# Designing a minibinder against azaphilone pigments biosynthesis cluster protein L

A surface that mixes oily side chains, positive charges and exposed backbone poses a layered chemical problem. A binder must cover the nonpolar groups while offering partners to the polar groups it removes from water. Here that surface is formed by helices and loops of the azaphilone pigments biosynthesis cluster protein L N-terminal domain-containing protein from Penicillium.

The target sequence, possibly a single domain: MDPVSLTGTAVGIVSLGLTVCQSLVYYYSAFRGYSEDTQNALKKLQNLKDILTVLEDVLQSHDILQTETAATRAAKQNIMACKGGLEQLKRLMDKCKAMPGEQKRDYINRALYPFRRDTIKSLLQHVESLQSNLGTSMDILQLYV

The starting binder, a helical protein of 63 residues: NDDDDDILDELVRVLKENPYSFRETFGEEAAEIEEESGGKLSEATIIRRAAERALKKYEELQQ

Modelled complex:
């Protein structure tokens, strides 16, 4: 992939991640219950959002747009490899925000979905993996800014 | 049962009318009941008990 297409693709993936993280932060911020797991998930989402914000800025900097090294190319390719994880996070977001069907059971199950232990574990697992991988790319790219 | 249907019908009605605030209350009650039980209760029992608690709180707020 040529350098312009690689950077553009990486920016697109970071933008997807920002949209998803912002939506989930907004969603979970509306809930202020006593669940420690929910509050931890919100904190982790905000941390990932911060990393993605830095990546968006760095990827569009003149230094990164004008220069490509083996290291910066690898960092951009690593961002692209995170697309699957960000899409999984998006599917979780979509399920949290989906309108329930007409069935009584659907309403109840969808109302519970964001608070289920398996949902929170899956969210945290994806966020922690993404934070680690995207943080590495952020650290590498920042050396060239 | 008829009692379960009445409670679940009321739960769905209030969820439709209050998709954020009441949904959070219901979700929090369900999580608390599951924790209190040590994971030993069926999903149906957790839902019924969470509905009872959440609807009681909702009715109190309406007064």
């Amino acid at each position: 992939m040529d350098p312009v297409s690689l950077t553009g693709t990486a920016v697109g993936i970071v933008s997807l991640g920002l949209t998803v993280c912002q939506s989930l932060v907004y969603y979970y911020s509306a809930f202020r219950g006593y669940s420690e797991d929910t509050q931890n998930a919100l904190k982790k989402l905000q941390n990932l959002k911060d990393i993605l914000t830095v990546l968006e800025d760095v990827l569009q900097s003149h230094d990164i747009l004008q220069t490509e090294t083996a290291a910066t190319r690898a960092a951009k390719q690593n961002i692209m490899a995170c697309k699957g994880g960000l899409e999984q996070l998006k599917r979780l977001m979509d399920k949290c925000k989906a309108m329930p069907g007409e069935q009584k059971r659907d309403y109840i199950n969808r109302a519970l979905y964001p608070f289920r232990r398996d949902t929170i574990k899956s969210l945290l697992q994806h966020v922690e993996s993404l934070q680690s991988n995207l943080g590495t790319s952020m650290d590498i790219l920042q050396l060239y800014v | 049962n008829d009692d379960d249907d009445d409670i679940l019908d009321e739960l769905v009605r209030v969820l439709k009318e209050n998709p954020y605030s009441f949904r959070e209350t219901f979700g929090e009650e369900a999580a608390e009941i599951e924790e209190e039980s040590g994971g030993k209760l069926s999903e149906a029992t957790i839902i019924r008990r969470a509905a009872e608690r959440a609807l009681k709180k909702y009715e109190e707020l309406q007064q």

All structures, gains, losses and unchanged outcomes here are computed estimates, not measurements.

In the starting model, the binder's L8, L11, V12, L15, F26 and I47 cover the target helix bearing Y107, I108, A111 and L112. Binder D5 and D9 pair with target K104, while binder R23 and E24 reach the target's Y27 and F31 region. Each candidate is made from the running best, initially this design, and compared with it.

## D5W

The first candidate, D5W in binder helix 1, is predicted to bind worse. The aspartate forms a salt bridge with target K104, which a bulky, neutral tryptophan cannot preserve. That loss may matter, but the mutant cannot be placed reliably on the target, so its contacts are unknown.

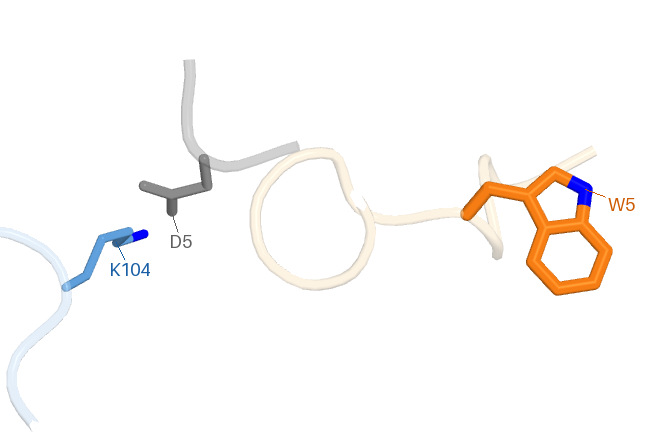
D5W overlaid on the earlier pose near target K104, with the old side chain gray, the new one orange and target residues blue. In every panel, a dashed line is a polar contact in that particular model; a bond that most other predictions lack is treated as absent in the text.

## A30M

The calculation disfavors A30M, in helix 2. The binder's alanine only grazes target L112. Methionine could in principle reach further, yet no dependable complex emerges, perhaps because the longer side chain lacks room.

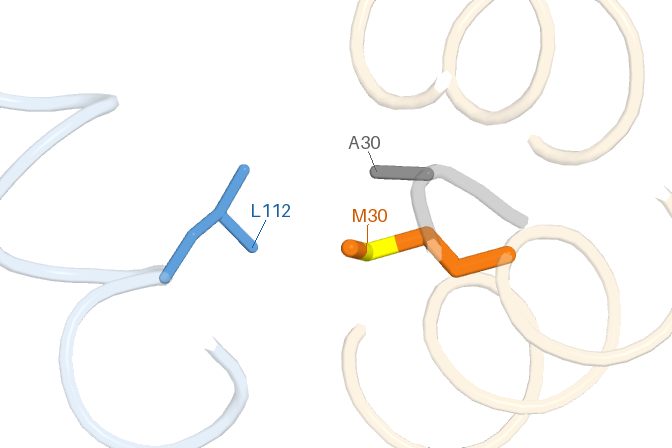
Binder mutation A30M beside target L112.

## E24V

With E24V in helix 2, predicted binding weakens. The glutamate rests against target F31 and F115 and hydrogen-bonds to the backbone of target R32 and G33. A valine side chain cannot make such bonds, and the model is too uncertain to show what it offers instead in this design.

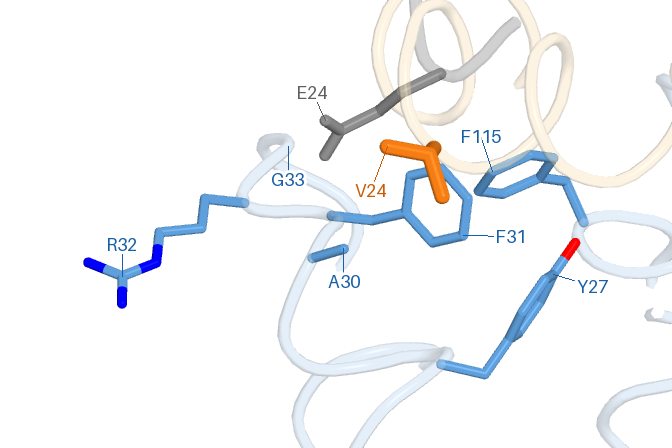
E24V overlaid on the earlier pose, with target F31, R32, G33 and F115.

## V12I and R23K

Together, V12I in helix 1 and R23K in helix 2 are disfavored by the calculation. Binder V12 sits among target K104, Y107 and I108, while binder R23 hydrogen-bonds to target Y27 and the backbone of R110 and A111. Both mutations look conservative, but isoleucine adds bulk and lysine changes the hydrogen-bonding geometry. With no trustworthy structure and two simultaneous changes, neither can be singled out.

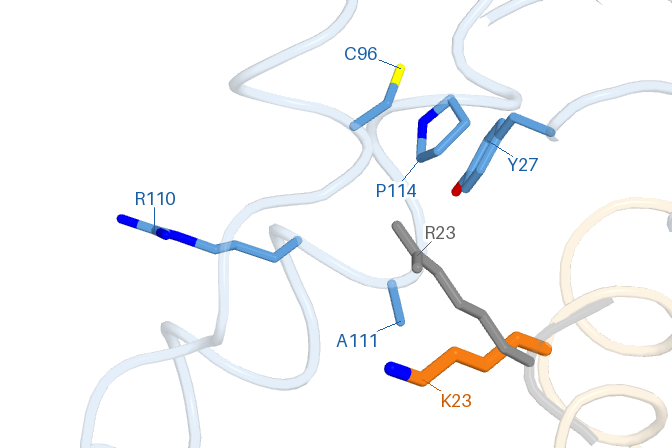
R23K overlaid on the earlier pose, with target Y27, R110 and A111.

## L15M and E24D

Pairing L15M in helix 1 with E24D in helix 2 leaves predicted binding about the same. The binder shifts, and M15 reaches target Y107 and I108 as well as A111, the leucine's partner. The shorter D24 keeps target F31 but loses F115 and the backbone hydrogen bonds, while binder E28 picks up the backbone of target R32. Gains and losses plausibly cancel, and neither mutation is kept.

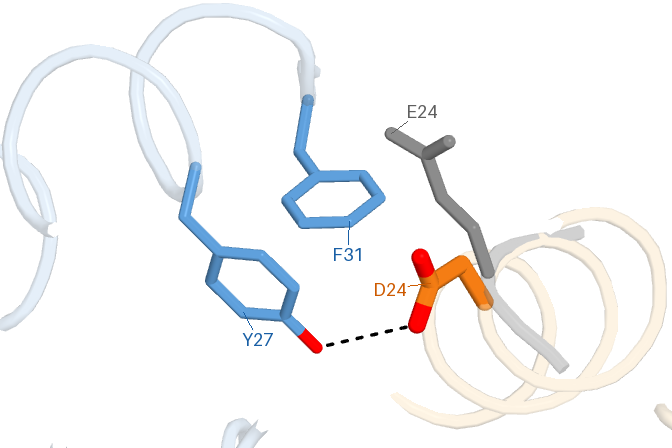
E24D near target Y27 and F31, with the old binder overlaid on the new pose.

## D5E and R23Q

A candidate carrying D5E and R23Q is predicted to bind worse. D5E lengthens the acid that pairs with target K104, and R23Q removes the charge from the side chain that engages target Y27, R110 and A111. The new arrangement is unresolved, leaving each mutation's share unclear.

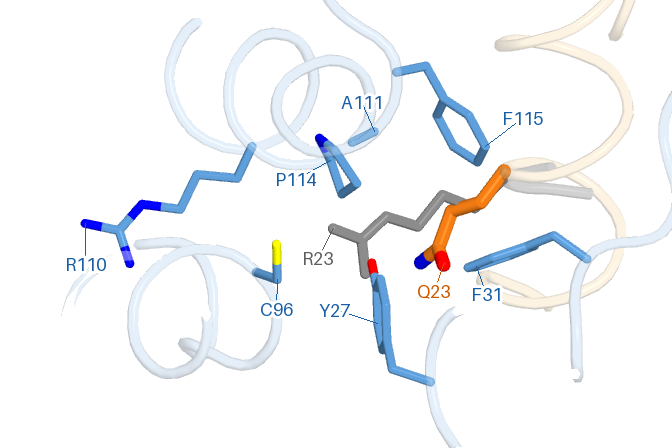
R23Q overlaid on the earlier pose, with target Y27, F31, R110, A111 and F115.

## E24D

On its own, E24D is disfavored by the calculation. Aspartate keeps the charge but is one carbon shorter, so it may miss the backbone of target R32 and G33, although no reliable model confirms this. Since the earlier pairing with L15M is neutral, methionine appears to compensate there.

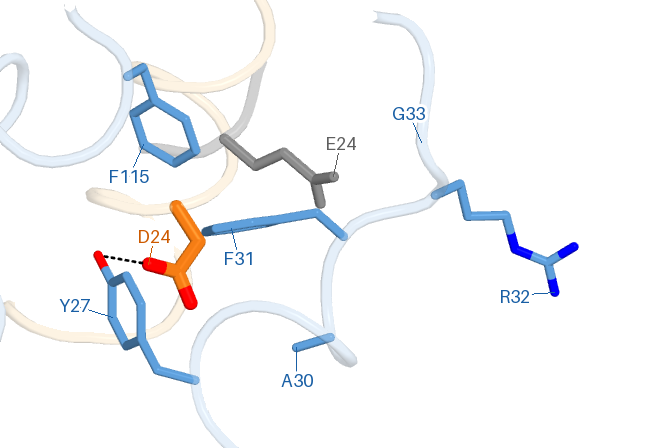
E24D with target F31, R32, G33 and F115.

## E35D

E35D, in helix 2, is predicted to bind better and replaces the starting design as the running best. Either acid only brushes target R117, so the direct contact does not explain the gain. Elsewhere, binder A30 now settles against target L112, and binder E34 against target R117, suggesting that helix 2 sits more snugly.

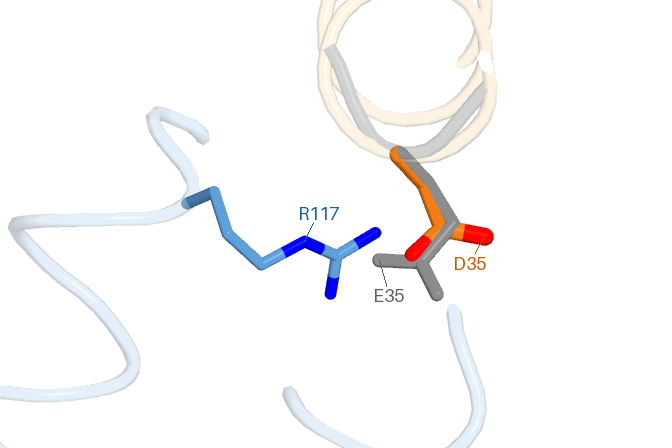
E35D beside target R117, with the old binder overlaid on the new pose.

## Y20E and R23Q

The calculation strongly disfavors Y20E combined with R23Q. Binder Y20, in the loop before helix 2, lies against target A30 and F31. In the running best, R23 contacts target F31, A111 and F115 and hydrogen-bonds to Y27 and the A111 backbone. Swapping an aromatic ring for a charge beside nonpolar residues could be costly, but this candidate gives no credible pose and does not separate its mutations.

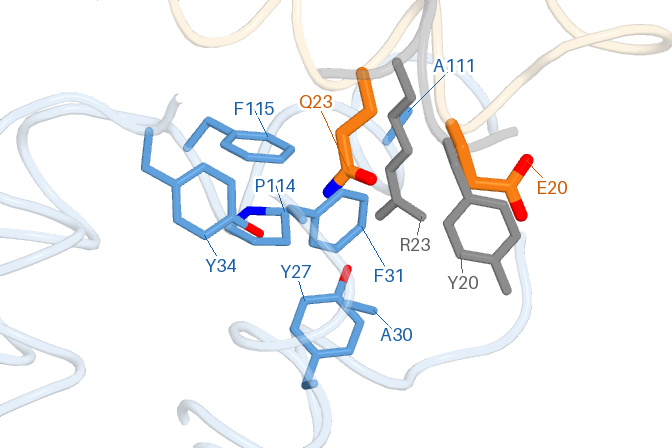
Y20E and R23Q overlaid on the earlier pose, with target Y27, A30, F31, A111 and F115.

## F26V

Predicted binding falls sharply with F26V in helix 2. The phenylalanine spans target I108 and L112, at the center of the hydrophobic patch. Valine is also nonpolar, but much smaller and less suited to a helix. The mutant's placement is uncertain, though poorer coverage of the patch is a reasonable inference.

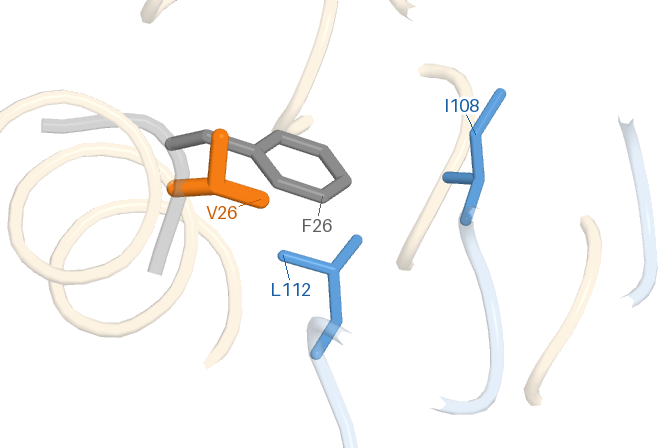
F26V with target I108 and L112.

## G27V

One position along, G27V is predicted to bind far worse. The glycine lies just within reach of target L112 and F115. Its lack of a side chain may let helix 2 approach closely, which a branched valine would obstruct. No well-defined complex is available to check this.

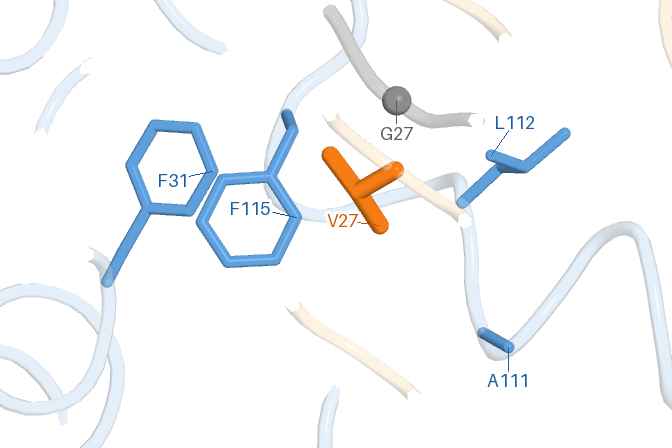
G27V among target F31, A111, L112 and F115.

## Y20F

The loop mutation Y20F is disfavored by the calculation. Phenylalanine retains the ring that meets target A30 and F31 and loses only the hydroxyl, yet the binder has no convincing placement. The tyrosine shows no hydrogen bond to the target, so the contacts leave this result unexplained.

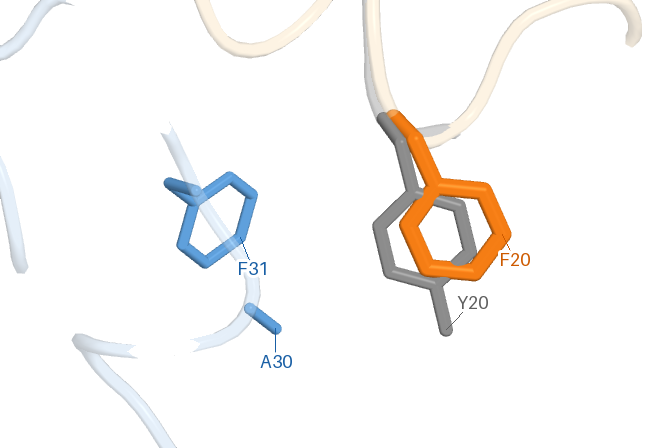
Y20F overlaid on the earlier pose, with target A30 and F31.

## E34R

Reversing a helix 2 charge with E34R gives worse predicted binding. The glutamate leans on target R117 but also lies near the like-charged target D118. Arginine might relieve that repulsion, only to bring positive charge toward target R116 and R117. The latter effect may dominate, though the mutant's geometry is undetermined.

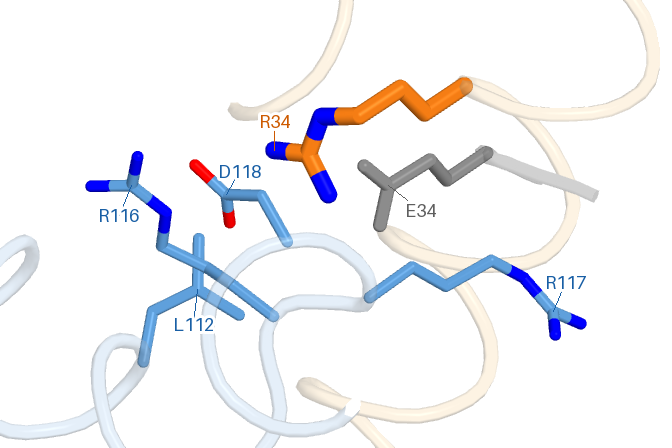
E34R with target L112, R116, R117 and D118.

## R23Q and A31N

R23Q and A31N, both in helix 2, are together strongly favored by the calculation and join E35D in the running best. Q23 preserves the arginine's hydrogen bonds to target Y27 and the A111 backbone, along with its packing against F31, A111 and F115. Where binder A31 scarcely reaches target F115, N31 hydrogen-bonds to the backbone of target F115 and R117 and rests against R116 and R117. Binder E34 trades its contact with target R117 for a salt bridge to R116, and binder D5 loses its bridge to target K104.

An amide can both donate and accept hydrogen bonds, which suits exposed loop backbone. N31 is therefore a tempting explanation, especially as the other candidates containing R23Q fare poorly. However, A31N is not tested alone, so the credit belongs to the pair.

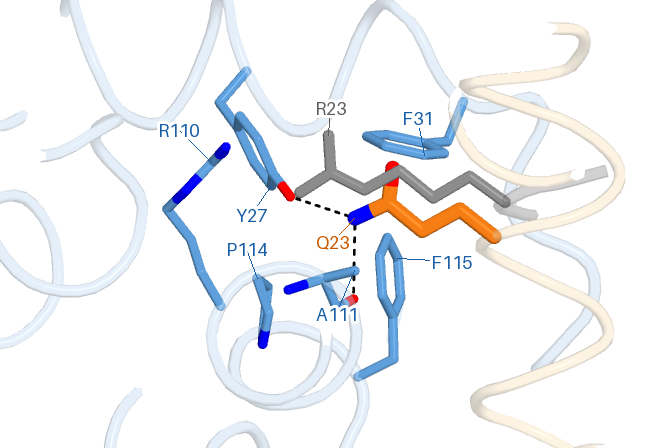
R23Q with target Y27, F31, A111 and F115.

## E24W

The E24W candidate is predicted to bind far worse. In the running best, E24 contacts target F31, G33 and Y34 and hydrogen-bonds to the backbone of G33 and Y34. Tryptophan lies against target F31 and F115 without those bonds, and the binder shifts. Binder A30 leaves target L112, while binder N31 loses its hold on target R116 and the R117 backbone. The large ring seems to fit only at the expense of contacts further along the helix.

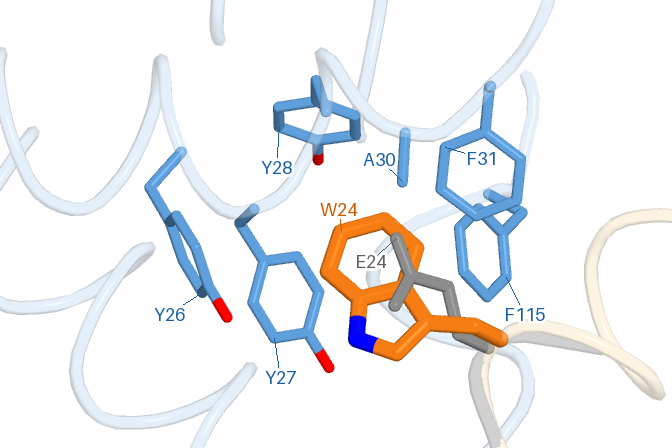
E24W near target Y27, F31 and F115, with the old binder overlaid on the new pose.

## E24V

In the present design, E24V is favored by the calculation and is carried forward. Valine gives up the glutamate's backbone hydrogen bonds and nestles among target F31, Y34 and F115. A compact nonpolar group plausibly suits these rings without the cost of partly burying a charge.

The same mutation is disfavored in the starting design. The intervening mutations may anchor helix 2 well enough to make the glutamate's bonds dispensable, so a mutation's value depends on the sequence around it.

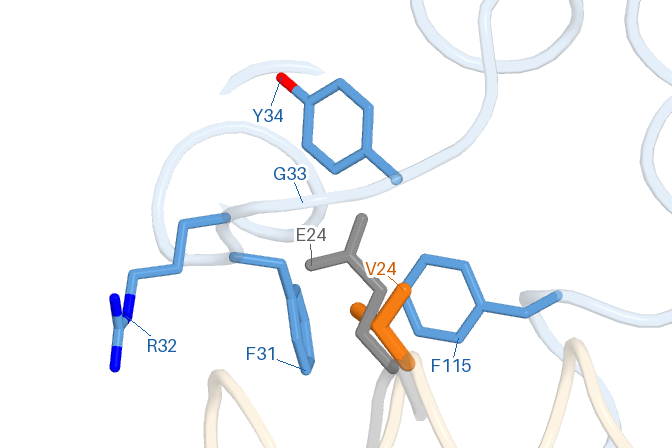
E24V with target F31, G33, Y34 and F115.

## L8G

L8G, in helix 1, lowers predicted binding and is not kept. Leucine presses against target I108, whereas glycine hardly reaches I108 or K104. Binder I47, in helix 3, also loses target I108, and a new contact between binder A30 and target R116 apparently cannot compensate. Glycine may additionally loosen the helix.

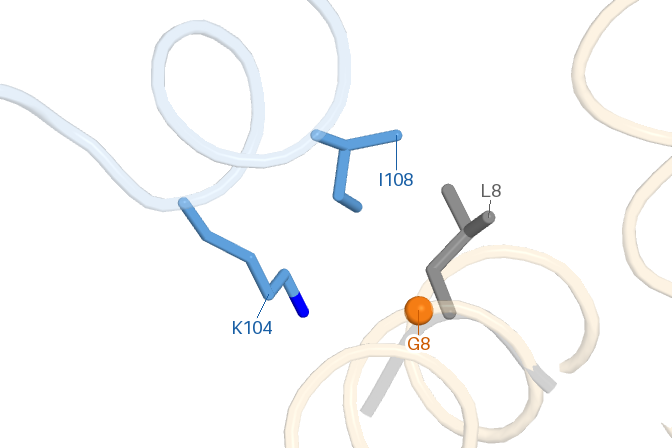
L8G with target K104 and I108.

## The final design

The overall best carries R23Q, E24V, A31N and E35D and is predicted to bind far better than the start, with a confidently modelled interface.

Its sequence: NDDDDDILDELVRVLKENPYSFQVTFGEEANEIEDESGGKLSEATIIRRAAERALKKYEELQQ

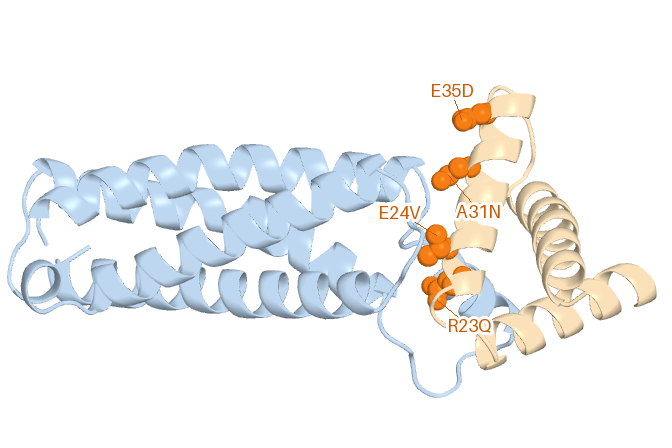
The final complex, with the target pale blue, the binder pale orange and the side chains of R23Q, E24V, A31N and E35D as orange spheres.

## What this target wants from a binder

The predictions favor substantial hydrophobic cover over target Y107, I108, A111 and L112, supplied by binder L8, L11, V12, L15, F26 and I47. Shrinking binder L8 or F26 is disfavored, as is enlarging the close-lying G27 to valine or A30 to methionine.

Around the target's aromatic residues, they favor tyrosine at binder position 20 and a hydrogen-bonding side chain at 23, with Q23 doing best alongside N31, whose amide grips the backbone of target F115 and R117. With those residues and D35 in place, binder position 24 prefers compact valine to glutamate, and tryptophan is best avoided.

At the edges, the final model pairs binder acids with target bases: D9 with K104, E34 and E43 with R116, and D35 with R117. The predictions favor keeping this rim acidic, avoiding arginine at 34, and judging even a conservative mutation in the design that will carry it.